The target is the flagellar protein FliT from Planococcus, or possibly one domain of it. The site is mostly helical and mixes hydrophobic side chains with charged ones.

Target sequence: MNDGMIAYLLKSEVAKLGEEQRQLYRFIIELEDALAEQADTVEEFRRLLVLHSPFEQAAYCFNRSLKEIATMMQQIEAELGDKIEARRERAKWLDYTDRFAGEAGQEDKQLFLFISE

The binder is a nanobody, starting from: EVQLVESGGGVVQPGGSLRLSCAASGFTYSPYFSPWYRQAAGIERELIASIRSGISIYYADSVKGRFTISRDNSENTMYLQMNSLRAEDTGLYYCVKLVKLIDFSDEADVEIHWGQGTLVTVSS

Predicted complex (target, then binder):
Amino acid sequence: MNDGMIAYLLKSEVAKLGEEQRQLYRFIIELEDALAEQADTVEEFRRLLVLHSPFEQAAYCFNRSLKEIATMMQQIEAELGDKIEARRERAKWLDYTDRFAGEAGQEDKQLFLFISE
Amino acid sequence: EVQLVESGGGVVQPGGSLRLSCAASGFTYSPYFSPWYRQAAGIERELIASIRSGISIYYADSVKGRFTISRDNSENTMYLQMNSLRAEDTGLYYCVKLVKLIDFSDEADVEIHWGQGTLVTVSS
């Protein structure tokens, strides 16, 4: 599954979060992503994370403790991960269905292949 | 105490595939990136892929389209699927975990934990 599809699924699931959860997630992730883009090494990335401290900034902006921010992010990331993984697996099923149905010209998925792993 | 155990390395022919695993334990708190690094002989360690919340967020240009990073959501196990392997992919592959320590006295700190590495050799 390509990065474009994963980015779409992430954007979709983030939009479904509660308002504060969505705002917090975007705040942390956008800052962390910007720092990661600047870093050439994990050591530099660690240093930038410590220097800019996205969780401390979020604690201030959202009027919450560091522990609350960390707990919220842990819960948000777990929820997003679960939902995106489930959609990725379902997309694989639909992609197989579209491949077979594409030979038959179906647009809406009527068939799902159960894949026992 | 943090433990990272890599597995799945080995010797493969060019064009082959391998799946690396990284089992992580011993921390209660890590909402951060989970990067994979590799180190070829005579070269500094190179960040090749990162994942967050089950979503890949980075691939080095040298591996895009060939490698896929993934994660089991509840087991703290990270995977690197490597396809269409080339000789230049030979190297020691490390999983890395950045763990945020919540210390309420001053500033938060971030610890970097490295596995011992799993060797991938691509040769005919």

All structures and effects on binding here come from computation rather than experiment. Numbering runs sequentially along each chain, without an antibody scheme. Mutations are always in the binder, and each variant is built on and compared with the running best, initially the starting design.

The first variant is Y to T at position 29 in CDR1, where the tyrosine rests against target A70 and Q74. Predicted binding drops. No reliable pose emerges, but threonine may be too short to replace the ring.

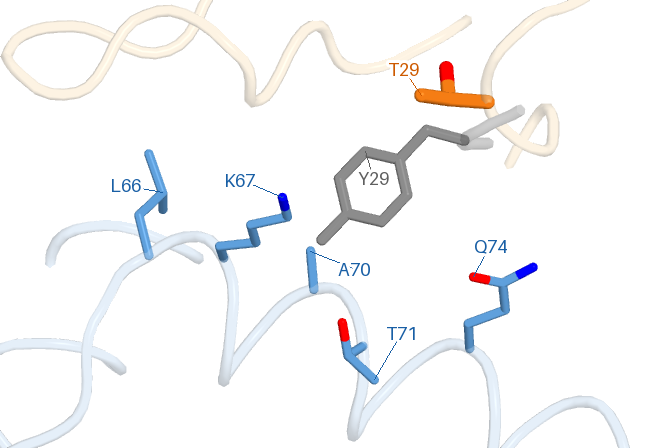
Y to T at position 29, with the old side chain gray, the new one orange, and target residues including A70 and Q74 blue. These views use one predicted model apiece and draw its polar contacts as dashes; only those that persist from model to model count as bonds in the text.

Next, Y to H at position 29 comes with Y to W at position 59, a CDR2 residue with no stable target contact. The computed binding is about unchanged, and neither mutation is kept. H29 gives up target A70 and Q74, while W59 reaches target D3 and binder Y32 meets target L49. Gains and losses may cancel.

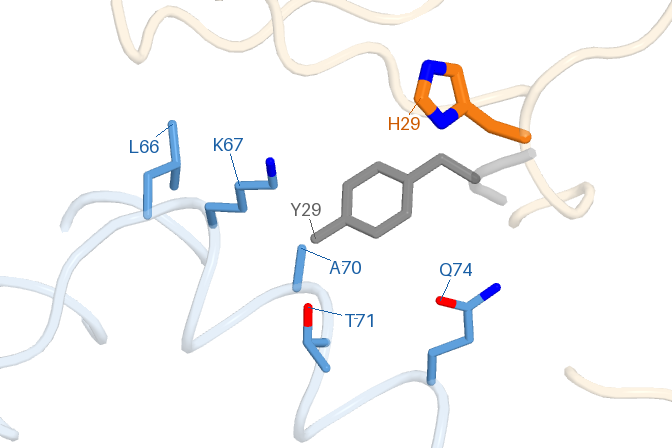
Y to H at position 29, near target A70 and Q74.

In CDR3, E to G at position 107 is paired with V to S at position 110. E107 has no consistent partner, whereas V110 nestles against target R46, L49 and V50 and hydrogen-bonds to R46 through its backbone. With both applied, predicted binding is greatly reduced. The complex cannot be placed with confidence; a small polar serine plausibly suits that greasy patch poorly, though the glycine could contribute.

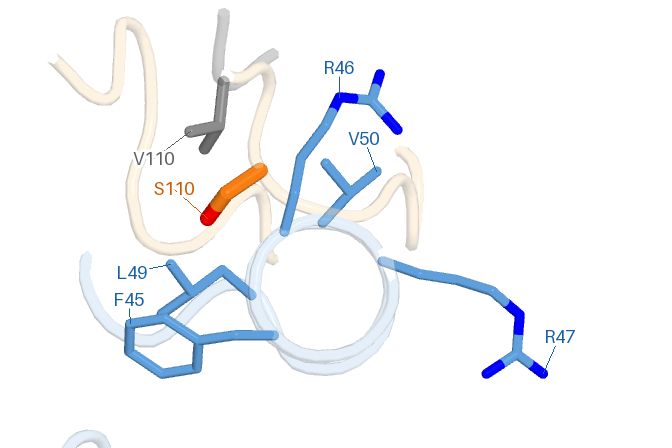
V to S at position 110, overlaid on the earlier pose beside target R46, L49 and V50.

Another variant combines T to R at position 28, which grazes target Q74, with G to D at position 54, which has no lasting contact in CDR2. The modelled complex weakens sharply. With no dependable pose, contacts cannot say whether either new charge or the loss of glycine's flexibility is responsible.

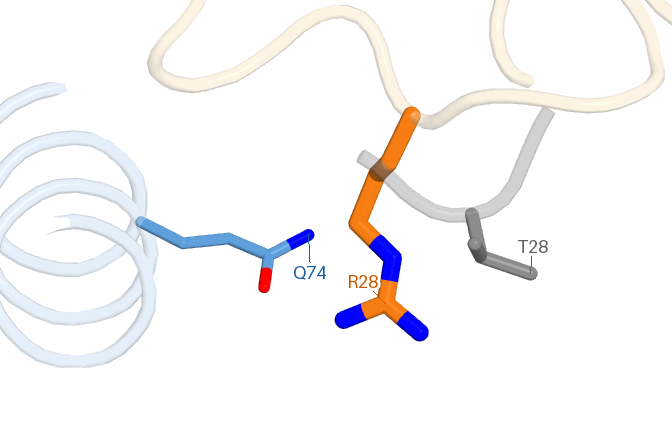
T to R at position 28, overlaid on the earlier pose near target Q74.

I to V at position 55 shortens a CDR2 side chain touching target I6 and L10, while V to G at position 110 removes the one against target R46, L49 and V50. Together they greatly decrease predicted affinity. No convincing pose results, and lost hydrophobic contact is a reasonable guess at the cause.

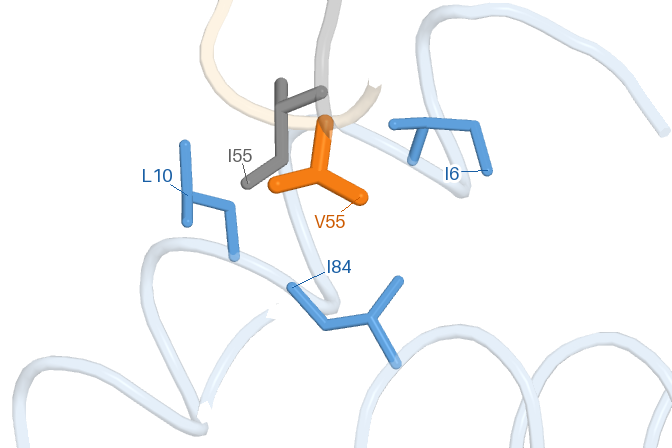
I to V at position 55, with target I6, L10 and I84.

F to Y at position 33 adds a hydroxyl to a CDR1 ring lying against target F45. After this mutation, the binder is expected to bind tighter, and it becomes the running best. Y33 keeps F45 and also reaches target V42, so the slightly longer aromatic side chain probably fits this surface more fully.

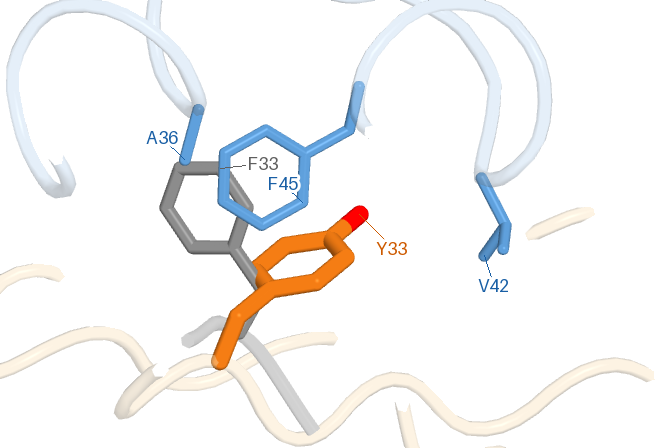
F to Y at position 33, with the old binder overlaid on the new pose by target A36, V42 and F45.

On that background, Y to I at position 33 replaces the ring touching target V42 and F45, and P to D at position 31 replaces a proline against target F45 and L49. Predicted binding drops steeply. There is no trustworthy pose, but a carboxylate beside hydrophobic residues and the loss of an aromatic ring could each be costly.

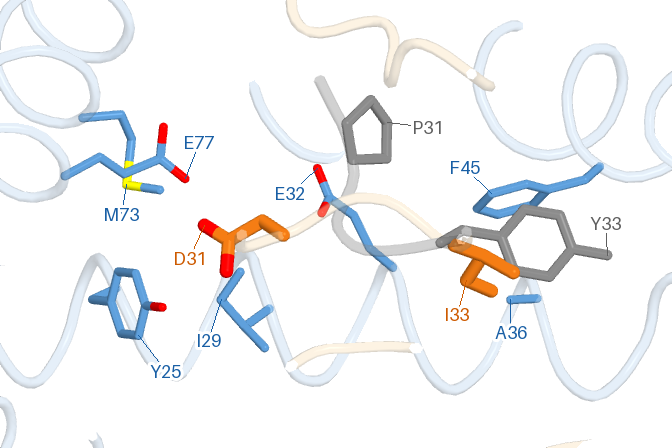
Y to I at position 33 and P to D at position 31, overlaid on the earlier pose near target E32, A36 and F45.

T to Q at position 28 lengthens the residue that brushes target Q74. Binding is computed to be weaker than for the running best. Q28 finds no steady partner here. Binder P31 loses target F45 and binder R52 loses target A36 and E37, which apparently outweighs binder I55 and W114 gaining target L10 and V42, respectively.

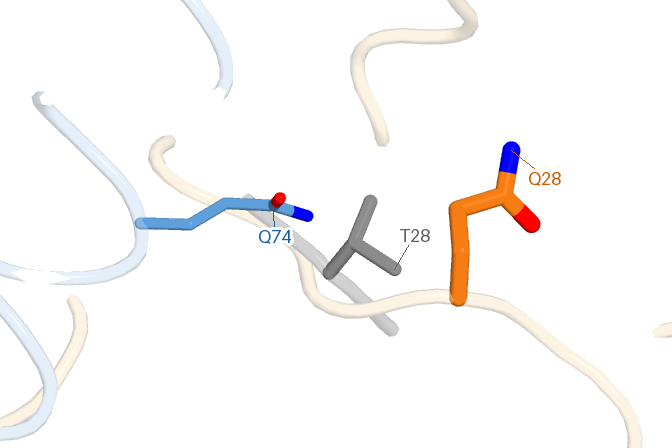
T to Q at position 28, beside target Q74.

V to G at position 110 now appears alone, removing the side chain that meets target R46, L49 and V50. With it applied, predicted binding is greatly reduced, and no reliable pose remains. This mutation is therefore damaging by itself. Glycine could still make the backbone hydrogen bond, so valine's nonpolar bulk or its restraint on the loop probably matters, consistent with the serine variant.

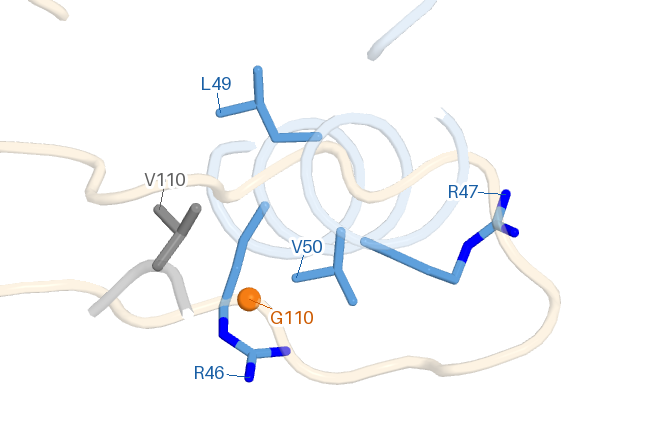
V to G at position 110, overlaid on the earlier pose with target R46, L49 and V50.

Y to M at position 33 is combined with I to W at position 55. In the running best, Y33 contacts target V42 and F45, and I55 only skims target A7. Owing to the pair, the modelled complex weakens. M33 retains just F45, W55 reaches target L10 and L80, and the binder shifts, with its Y29 losing target E32 and E77. Accommodating tryptophan may displace CDR1, but its effect cannot be separated from the methionine's.

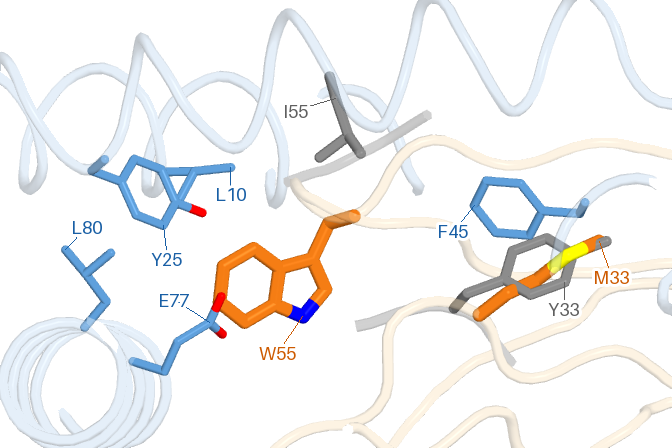
I to W at position 55 and Y to M at position 33, with the old binder overlaid on the new pose near target L10, F45 and L80.

I to L at position 112 alters a CDR3 residue seated against target V42, E43 and R46. The change greatly decreases predicted affinity. No credible pose is available to explain it, but since the two residues are isomers, isoleucine's branching near the backbone seems to matter beyond hydrophobicity alone.

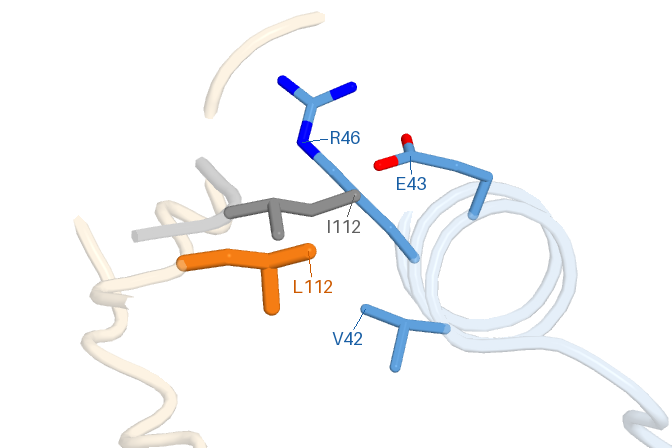
I to L at position 112, with target V42, E43 and R46.

In CDR2, R to V at position 52 accompanies S to R at position 53. R52 hydrogen-bonds to the backbone of target D33 and lies along A36 and E37; S53 lightly touches target I29 and D33. Afterward, the binder is expected to bind far more loosely. Its placement is uncertain, but an arginine one position over apparently cannot substitute along this acidic stretch.

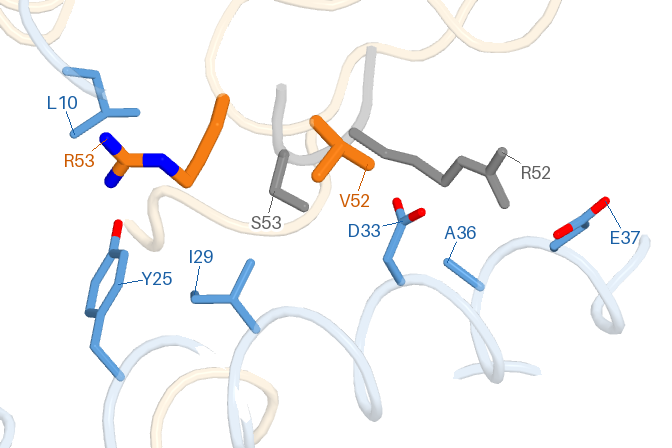
R to V at position 52 and S to R at position 53, overlaid on the earlier pose near target I29, D33, A36 and E37.

P to W at position 31 and R to H at position 52 replace the proline against target F45 and L49 and the arginine along target D33, A36 and E37. Predicted binding drops. W31 instead meets target F55 and E77, while H52 touches target I29 and hydrogen-bonds to E32 and D33. Despite further gains in CDR2, binder Y29 loses target E32 and E77, so the new contacts may come at the expense of better ones.

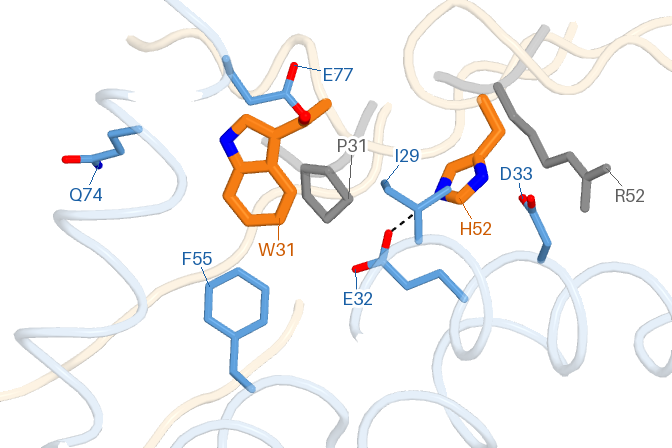
P to W at position 31 and R to H at position 52, with the old binder overlaid on the new pose near target E32, D33, F55 and E77.

P to V at position 31, again beside target F45 and L49, comes with K to I at position 100, a CDR3 residue against target F55. Computed binding improves, and both mutations join Y33 in the running best. V31 keeps the proline's partners and adds target E32, while I100 keeps F55. Binder D103 and D106 gain target K67 and L66, respectively, though contacts with target E37 and A70 are lost elsewhere. Compact nonpolar side chains plausibly suit these two phenylalanines, but neither mutation can be credited alone.

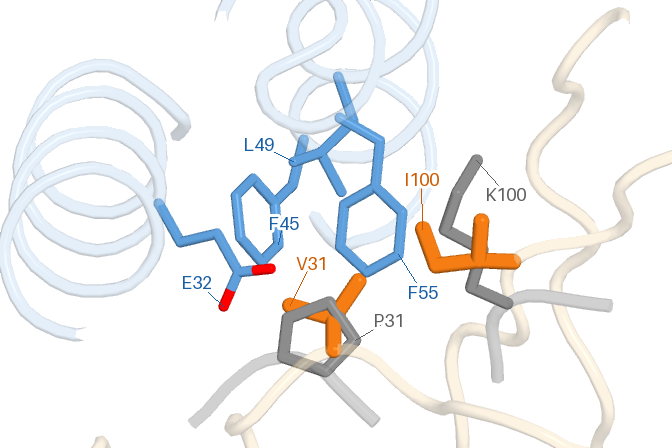
P to V at position 31 and K to I at position 100, with target E32, F45, L49 and F55.

F to E at position 104 changes a CDR3 residue in marginal contact with target K67. Predicted binding is roughly maintained, and the running best keeps phenylalanine. E104 makes no persistent contact despite the nearby lysine, suggesting a peripheral side chain. Binder S53 loses its hydrogen bond to target D33, and binder D103 and D106 lose polar links to K67, so the contacts do not readily explain the level result.

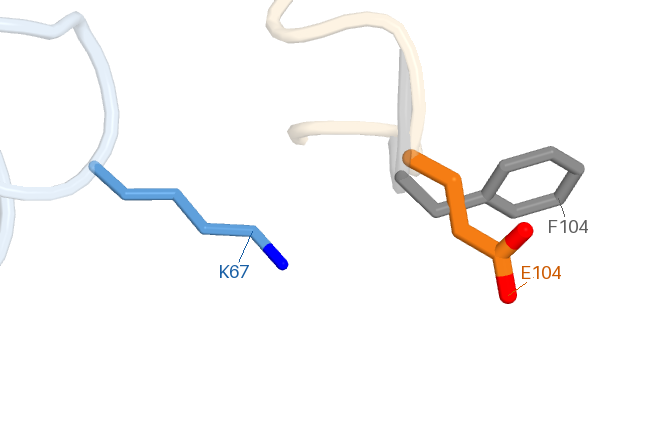
F to E at position 104, beside target K67.

T to Q at position 28 returns, alongside Y to N at position 32. T28 now rests against target Q74, while Y32 touches target I29 and makes a backbone hydrogen bond to target E32. Owing to the pair, the modelled complex strengthens, and both are kept. Q28 contacts target A70 and hydrogen-bonds to T71 and Q74. N32 preserves the tyrosine's contacts and adds a hydrogen bond to target E77. Amides seem suited to these polar partners, but Q28 alone fared worse earlier, so any benefit from it may depend on N32 or the intervening mutations.

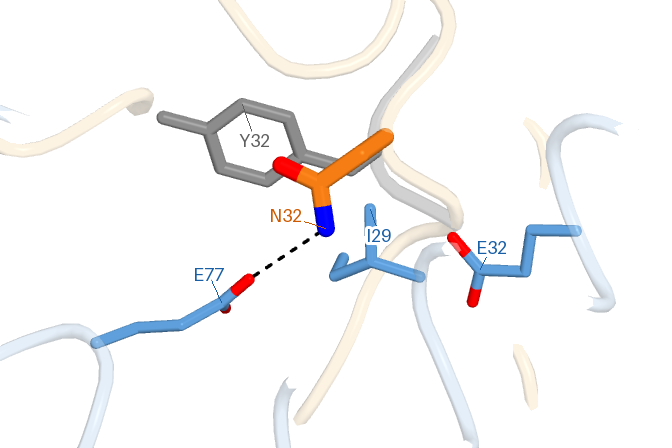
Y to N at position 32, with target I29, E32 and E77.

That variant is the overall best, carrying Q28, V31, N32, Y33 and I100, and is predicted to bind far better than the start.

Final sequence: EVQLVESGGGVVQPGGSLRLSCAASGFQYSVNYSPWYRQAAGIERELIASIRSGISIYYADSVKGRFTISRDNSENTMYLQMNSLRAEDTGLYYCVKLVILIDFSDEADVEIHWGQGTLVTVSS

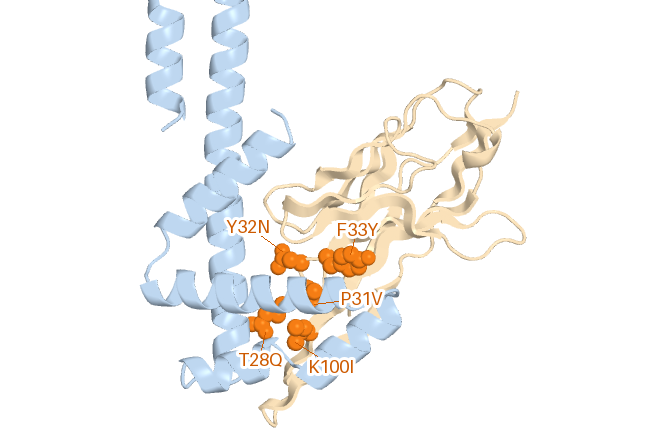
The whole final complex, with the target pale blue, the binder pale orange, and side chains that differ from the start as orange spheres.

For this target, the predictions favor closely fitted hydrophobic side chains bordered by polar contacts. The clearest preferences are in CDR3: valine at 110 against target R46, L49 and V50, and isoleucine at 112 against target V42, E43 and R46. In CDR1, they favor tyrosine at 33 by target F45 and tyrosine over threonine at 29. Binder V31 and I100 are supported as a pair around target F45, L49 and F55, as are binder Q28 and N32 for hydrogen bonds to target T71, Q74 and E77. The final model also has salt bridges from binder R52 to target D33 and E37 and from binder D109 to target R46, although neither position is tested alone.

The predictions argue against stripping the side chain from binder position 110 or moving the branch at 112. With less certainty, because the mutations come in pairs, they also disfavor aspartate or tryptophan at 31, nonaromatic residues at 33, and replacing the arginine at 52.